Changing a minibinder against an EthD family reductase

The target was a bacterial EthD family reductase, with the sequence: MMKVVFLVKRRGDLTVEEYRQYSTDVHAPMVTGLPGLRRYVVNYSLALDESQAPAYDGLVELWFESAEAFQSAMASDAGQAAVADQANFLDTGQTVMLVVDEVSLLG

The starting binder had the sequence: GKKEEAIEKLKEIKEYLKKAMDDPEYLKEVMEVLEEFAKVSEDDEELLQYKLQMFWLVFNLKALGYDPEERYKQAQRIIKLIDRMIEILEKQQ

Here is the predicted structure of the unmutated complex.
Amino acid sequence: MMKVVFLVKRRGDLTVEEYRQYSTDVHAPMVTGLPGLRRYVVNYSLALDESQAPAYDGLVELWFESAEAFQSAMASDAGQAAVADQANFLDTGQTVMLVVDEVSLLG
Amino acid sequence: GKKEEAIEKLKEIKEYLKKAMDDPEYLKEVMEVLEEFAKVSEDDEELLQYKLQMFWLVFNLKALGYDPEERYKQAQRIIKLIDRMIEILEKQQ
Repeated sequence: MMKVVFLVKRRGDLTVEEYRQYSTDVHAPMVTGLPGLRRYVVNYSLALDESQAPAYDGLVELWFESAEAFQSAMASDAGQAAVADQANFLDTGQTVMLVVDEVSLLG
Repeated sequence: GKKEEAIEKLKEIKEYLKKAMDDPEYLKEVMEVLEEFAKVSEDDEELLQYKLQMFWLVFNLKALGYDPEERYKQAQRIIKLIDRMIEILEKQQ
């Protein structure tokens, strides 16, 4: 099992509500179709300090069967479509990708 | 061996990436060599995070179309990853 995490910022011309709506209703169905994807969770940032915007608008978690599965998914027609769709709602230049070793310590 | 072949593929990717800045059709060649590099380096755990980040950035570069400023910025990020991976591979020898 391989996990990747993306920290994302919405396009500057979108509101938080528009970003969340597009991400959930339009983009996410493209991602759920990726081959080898086992789990997909989108976390939307909350503004806990009203005087300060969150550093990122979302934290996306993807679990693939393997690194090879991730590479194959990105190369697939579905993966290419999902990647191309990012420009419709994300500032892709500010996206941070982390490959992580997930350790479950409680639960 | 495999390490020398991996370095050669990374140099090829960088060369095609520079050409793609003037002619986006070279992104096809970048993608082809990227897949070859992924195969020859599949067992190298030290490269894994850089390889996956490069793979993702190349797909994002393909999606940007004909925006020259953004293509250049993304290409520079990919080149930094390539140079880092070459450095890692050279130290393994």

Nothing was measured experimentally; all structures and binding effects are computational predictions.

Mutant 1. Binding with L52→W was predicted to worsen relative to the starting design, which served as the incumbent, or best design so far. In binder helix 3, L52 had nestled against the target's M2, F70, Q71 and V99. With tryptophan there, the binder could not be placed reliably. The indole may have been too bulky for this largely nonpolar patch.

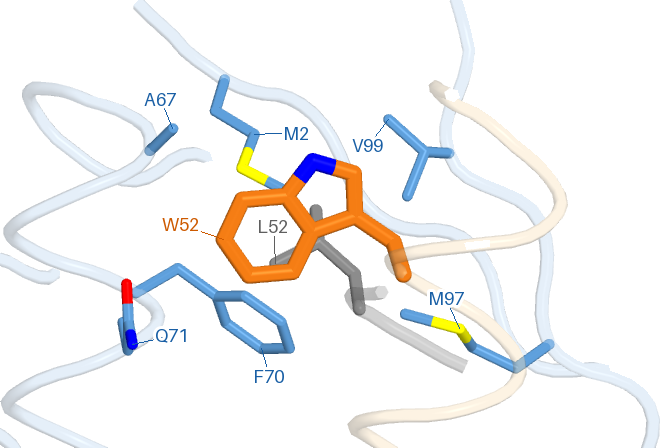
L52→W near target M2, F70, Q71 and V99, with the old side chain in gray, the new one in orange and target residues in blue. In every panel, a dashed line is a polar contact in that particular model; the text goes by what most predictions agree on, which may be fewer bonds.

Mutant 2. The L52→F variant was predicted to engage the target less strongly than the incumbent did. Phenylalanine preserved the hydrophobic character of the leucine that had lain against target M2, F70, Q71 and V99, yet the modelled complex was again uncertain. Hydrophobicity alone was apparently not enough, and leucine stayed.

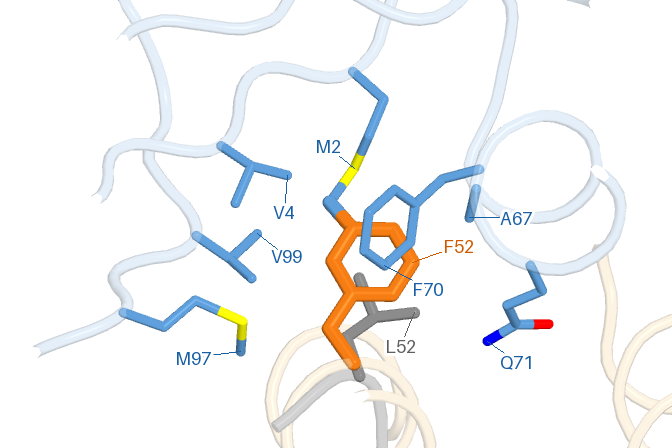
L52→F shown with target M2, F70, Q71 and V99.

Mutant 3. With A38→Y/R77→M, predicted binding suffered. Binder A38, in helix 2, had only grazed target Q71, while R77, in helix 4, had hydrogen-bonded to the backbone of target G93. Tyrosine added bulk, and methionine could not donate that bond. No dependable binding arrangement emerged, so neither change could be singled out.

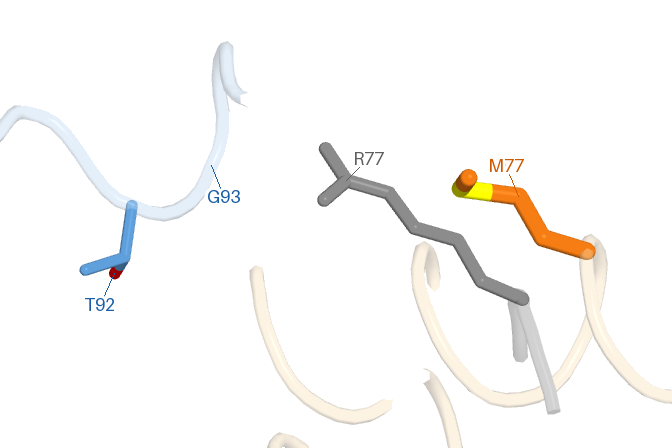
R77→M beside target T92 and G93.

Mutant 4. L52→F/F59→N was expected to leave the complex about as strong as before, and the incumbent stood. Here F52 retained leucine's partners and added target A67. Further along helix 3, F59 had rested on target M74, A75 and Q80; N59 instead hydrogen-bonded to the M74 backbone and lay against Q80 and V83. Binder E35 reached target A75 and binder W56 bonded to target Q86, while the binder's A63 lost target V83 and its R77 lost the bond to target G93. Phenylalanine could thus be accommodated at 52 in this setting, with gains and losses perhaps cancelling.

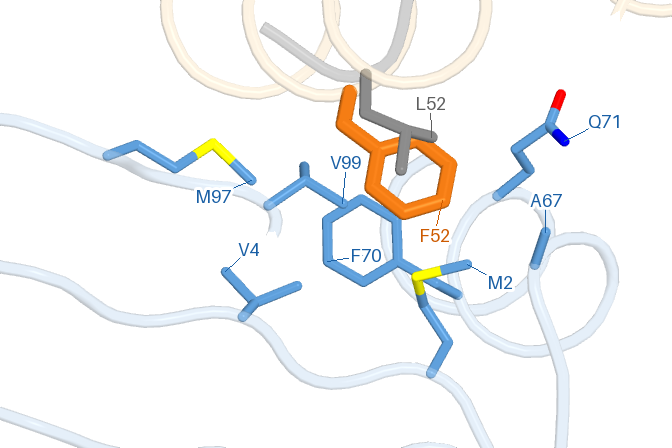
L52→F amid target M2, A67, F70, Q71 and V99.

Mutant 5. The prediction for A38→V/L48→F was unfavorable. Both binder positions had been peripheral, A38 brushing target Q71 and L48, in helix 3, brushing target A67. With both side chains enlarged, the binder's position on the target became uncertain. Crowding was possible, but there were no reliable contacts to show it.

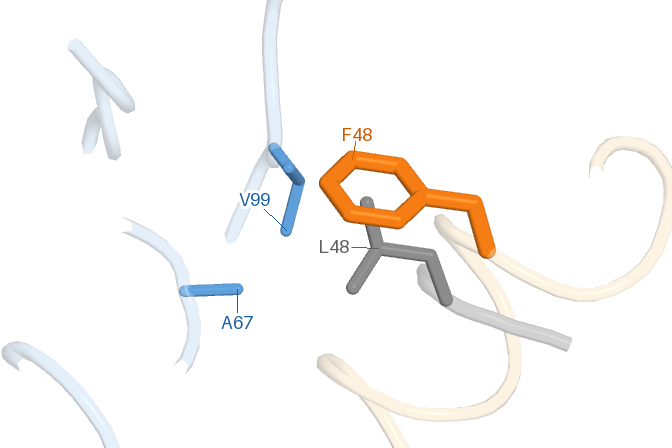
L48→F beside target A67 and V99.

Mutant 6. Binding with R77→K was predicted to hold roughly steady. Lysine, like arginine a long and positively charged donor, preserved the hydrogen bond to the backbone of G93 in a target loop. This conservative exchange offered no clear advantage and was not kept.

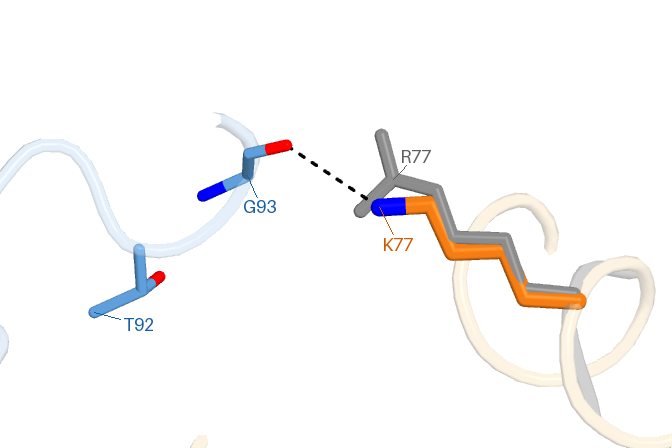
R77→K near target T92 and G93.

Mutant 7. The Q53→R/R77→H variant was computed to engage the target less strongly than the incumbent did. Binder Q53, in helix 3, had made glancing contact with target M97. Arginine brought length and charge to that spot, while histidine shortened the side chain that had reached target G93. The complex could not be modelled with confidence, leaving the cause unresolved.

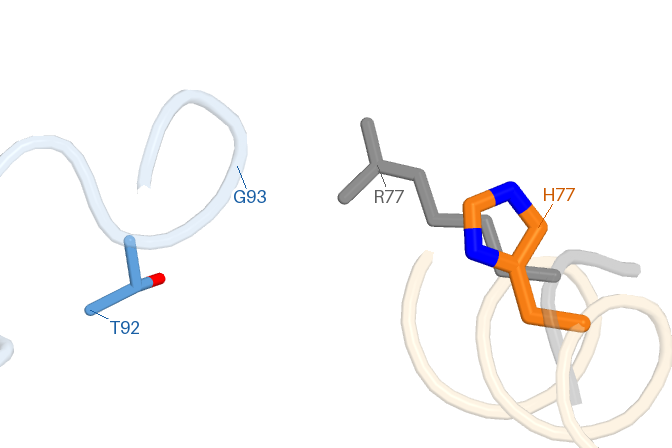
R77→H shown with target T92 and G93.

Mutant 8. With L64→E, predicted binding was essentially unaffected. The helix 3 leucine had skimmed target T92, and glutamate settled against it more fully. Binder Y66 gained a hydrogen bond to the same threonine, but binder A63 lost contact with target V83. This edge of the interface seemed to tolerate a charge without rewarding it, and the incumbent remained.

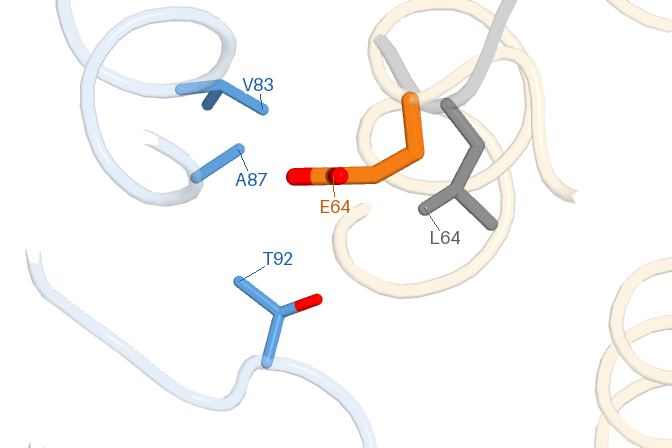
L64→E near target V83, A87 and T92.

Mutant 9. R77→E was expected to leave the strength of the complex much as it was. Glutamate reversed the charge, gave up the hydrogen bond to target G93 and found no lasting partner. That bond therefore appeared dispensable in the starting design, which cautioned against blaming its loss alone for mutants 3 and 7. The change was not adopted.

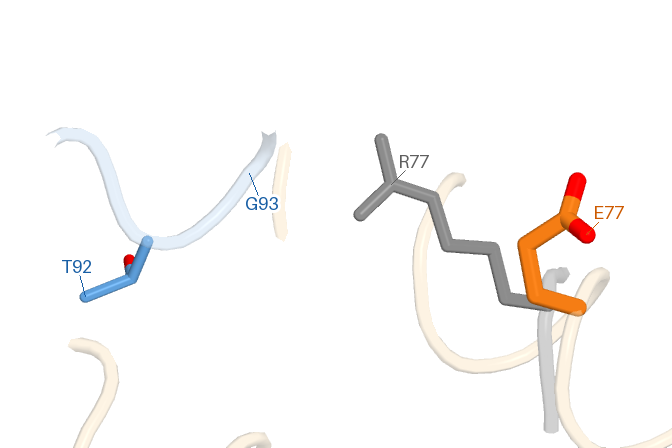
R77→E beside target T92 and G93.

Mutant 10. The prediction for N60→V was favorable. In helix 3, asparagine had lain loosely near target V83, Q86 and T92, whereas valine sat firmly against T92. Binder L48 now rested on target A67, binder Q53 hydrogen-bonded to the backbone of target M97, and binder W56 bonded to target Q86, although binder A63 lost target V83. A compact nonpolar side chain probably suited threonine's methyl group and helped seat the whole helix. This mutant became the incumbent.

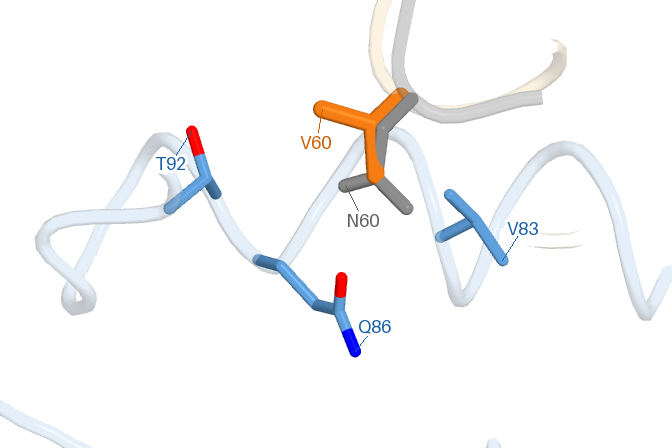
N60→V among target V83, Q86 and T92.

Mutant 11. Binding with L52→F/R77→I was predicted to worsen sharply. F52 again added target A67 to leucine's contacts, but binder L48 lost its hold on that alanine. In the new incumbent, R77 had hydrogen-bonded to the backbone of target T92 and T95; isoleucine made no persistent contact. Displacement of L48 and loss of the loop bonds were both plausible causes, but the pairing did not separate them.

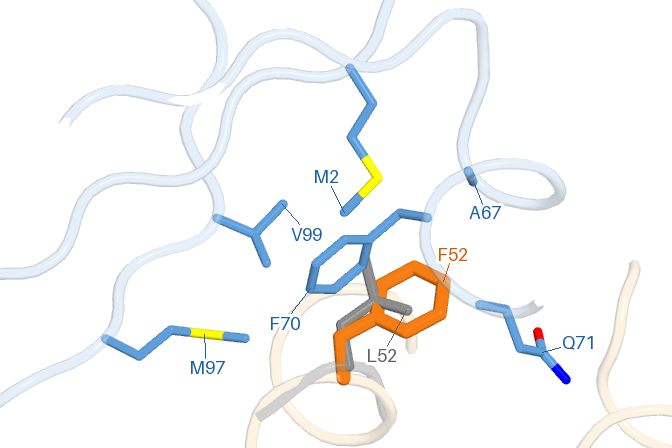
L52→F surrounded by target M2, A67, F70, Q71 and V99.

Mutant 12. The L64→V/K73→E variant was predicted to engage the target more strongly than the incumbent did. Binder position 64 traded a faint contact with target T92 for one with A87, and position 73, in helix 4, had no stable target partner as either lysine or glutamate. The gains lay elsewhere: binder Q49 hydrogen-bonded to the backbone of target V99, binder Q74 bonded to target T92, and binder R77 leaned on target G93. Binder W56 lost target M74. The benefit was presumably indirect and could not be assigned to either change. Both joined V60 in the new incumbent.

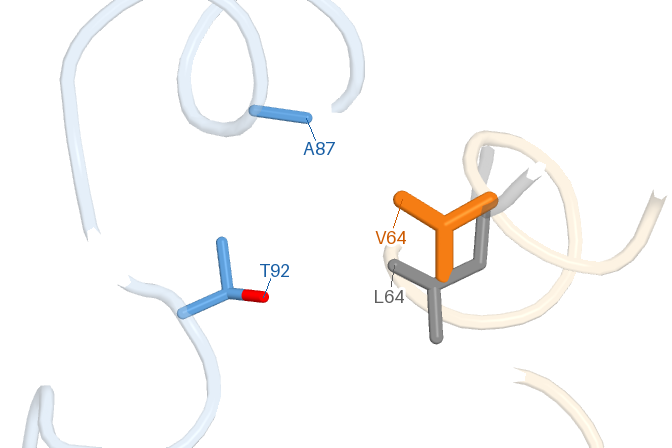
L64→V near target A87 and T92.

Mutant 13. With Q49→W/W56→H, both in helix 3, predicted binding suffered severely. W49 lay against target V99 but lacked glutamine's bond to its backbone. Binder W56 had spanned target F6, V83, T95 and M97 while bonding to Q86; histidine kept F6, M97 and the bond but no longer reached V83 or T95. The binder also lost its Q74 bond to target T92 and its R77 contact with target G93. The smaller ring probably underfilled this broad site, though the change at 49 may have contributed.

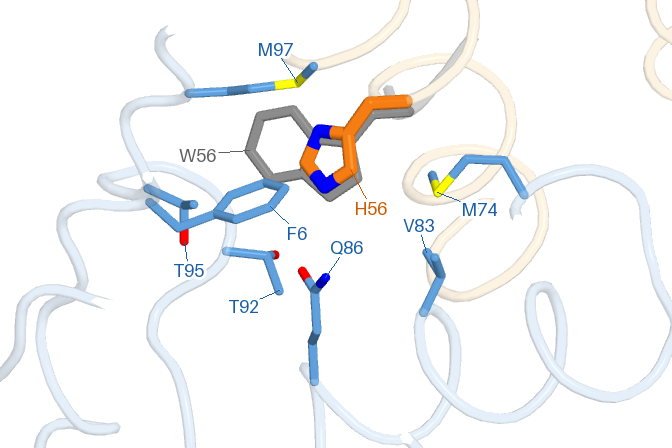
W56→H among target F6, V83, Q86, T95 and M97.

Mutant 14. K51→L/Q74→N was expected to weaken the complex greatly. Binder position 51, in helix 3, still only grazed target Q71, and N74, in helix 4, still bonded to target T92. The binder gained hydrogen bonds from E70 to target T92 and from R77 to the target G93 backbone, and W56 regained target M74. However, binder Q49 and Q53 lost their backbone bonds to target V99 and M97, and R77 no longer lay snugly against G93. The shorter amide may have shifted the binder toward the loop and away from the strand, although its effect was not isolated.

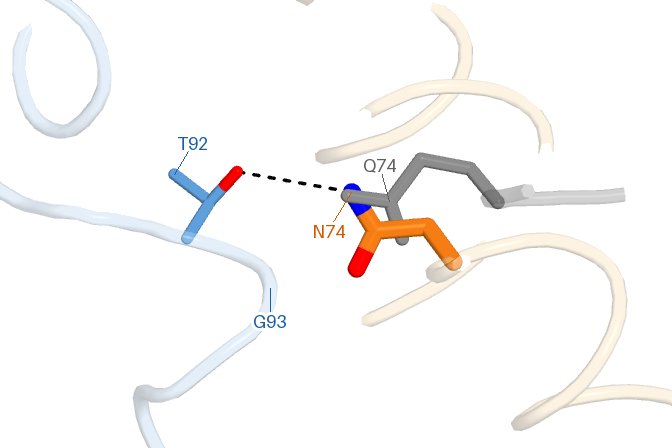
Q74→N beside target T92 and G93.

Mutant 15. The prediction for Q49→A/F59→L was unfavorable. Binder A49 touched target V99 but had no side-chain group to bond with its backbone. L59 retained target M74, Q80 and V83 while losing A75, and binder R77 lost its close contact with target G93. Either the missing amide or the reduced nonpolar surface could have accounted for the decline.

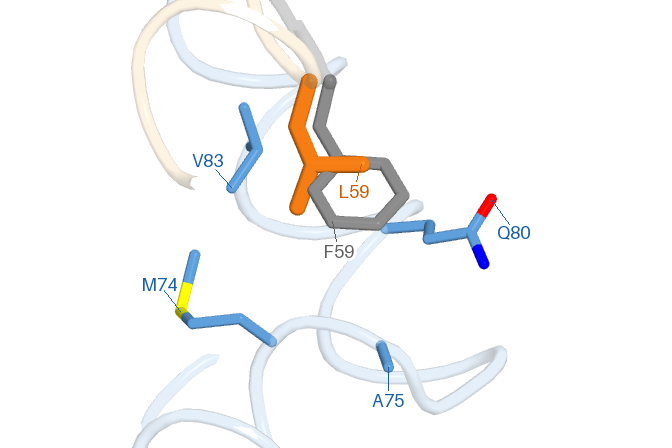
L59 replacing F59 near target M74, A75, Q80 and V83.

Mutant 16. Binding with Q53→V was predicted to worsen. Glutamine had both lain against target M97 and hydrogen-bonded to its backbone, whereas valine only brushed M97 and V99. Binder Q49 also lost its bond to V99, and renewed contact between binder W56 and target M74 did not compensate. This single change suggested that the target strand called for reach and hydrogen bonding, even beside nonpolar residues.

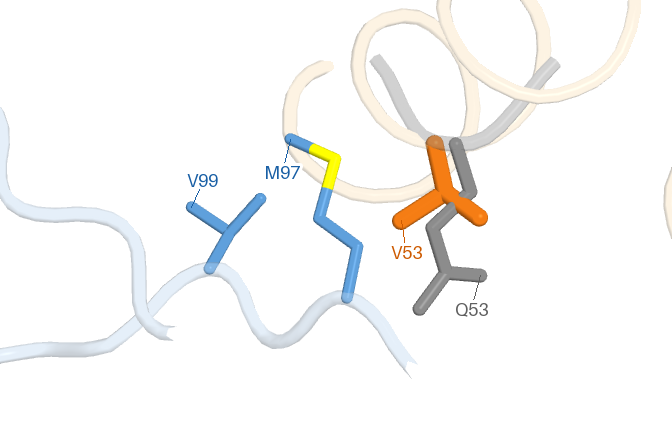
Q53→V shown with target M97 and V99.

Mutant 17. The K51→A/Y66→D variant was computed to engage the target less strongly than the incumbent did. Alanine gave up lysine's slight contact with target Q71, and binder loop position 66 had no consistent partner before or after. Elsewhere, binder E42 came close to target E68, bringing negative charges together. Binder Q49 lost its bond to target V99, and binder V60 and Q74 both lost target T92. Repulsion and looser seating might explain the result, though how these peripheral changes produced them was unclear.

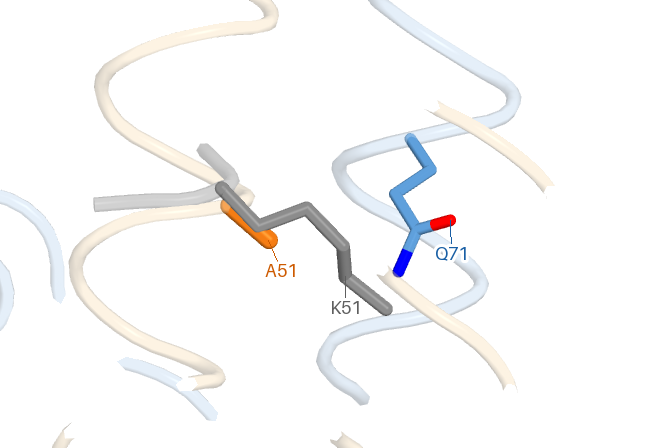
K51→A beside target Q71.

The best design overall was mutant 12, carrying N60→V/L64→V/K73→E. It was predicted to bind far better than the starting design, through a confidently modelled interface.

Its sequence was: GKKEEAIEKLKEIKEYLKKAMDDPEYLKEVMEVLEEFAKVSEDDEELLQYKLQMFWLVFVLKAVGYDPEERYEQAQRIIKLIDRMIEILEKQQ

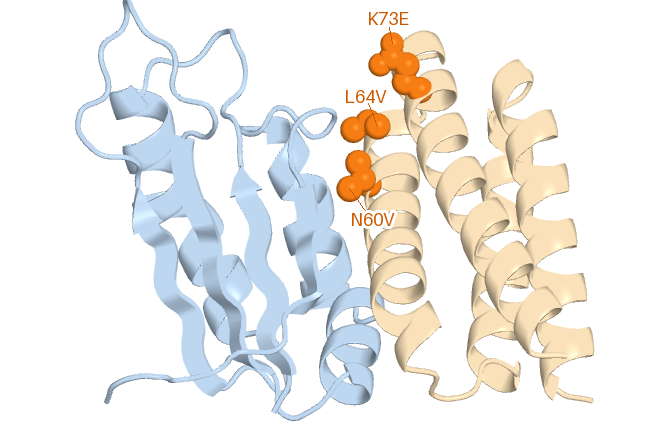
The whole final complex, with the target in pale blue, the binder in pale orange and side chains that differ from the start as orange spheres.

For this target, the predictions favored a binder whose helix 3 supplied a well-fitted nonpolar face. Leucine at 52 suited target M2, F70 and V99, and aromatic replacements never helped. A large aromatic at 56 covered target F6, V83, T95 and M97 and bonded to Q86, while phenylalanine at 59 covered target M74, A75, Q80 and V83. Compact valine at 60, against target T92, was the only change predicted to help on its own. Binder L48, F55 and A63 completed the face against target A67, Q71 and A84, respectively.

Around this face, the predictions favored long polar side chains. Binder glutamines at 49 and 53 bonded to the target strand backbone at V99 and M97, and binder K62 bonded to target Q80. From helix 4, Q74 and R77 held the target loop at T92, although arginine had been replaceable in the starting design. Binder V64 and E73 were favored as a pair despite having little direct contact.

The predictions argued against extra bulk at binder position 52 and a short nonpolar residue at 53. Less certainly, because the evidence came from paired changes, they also disfavored enlarging 38 and 48, shrinking 56 or 74, removing the amide at 49, and bringing an acidic binder side chain near target E68.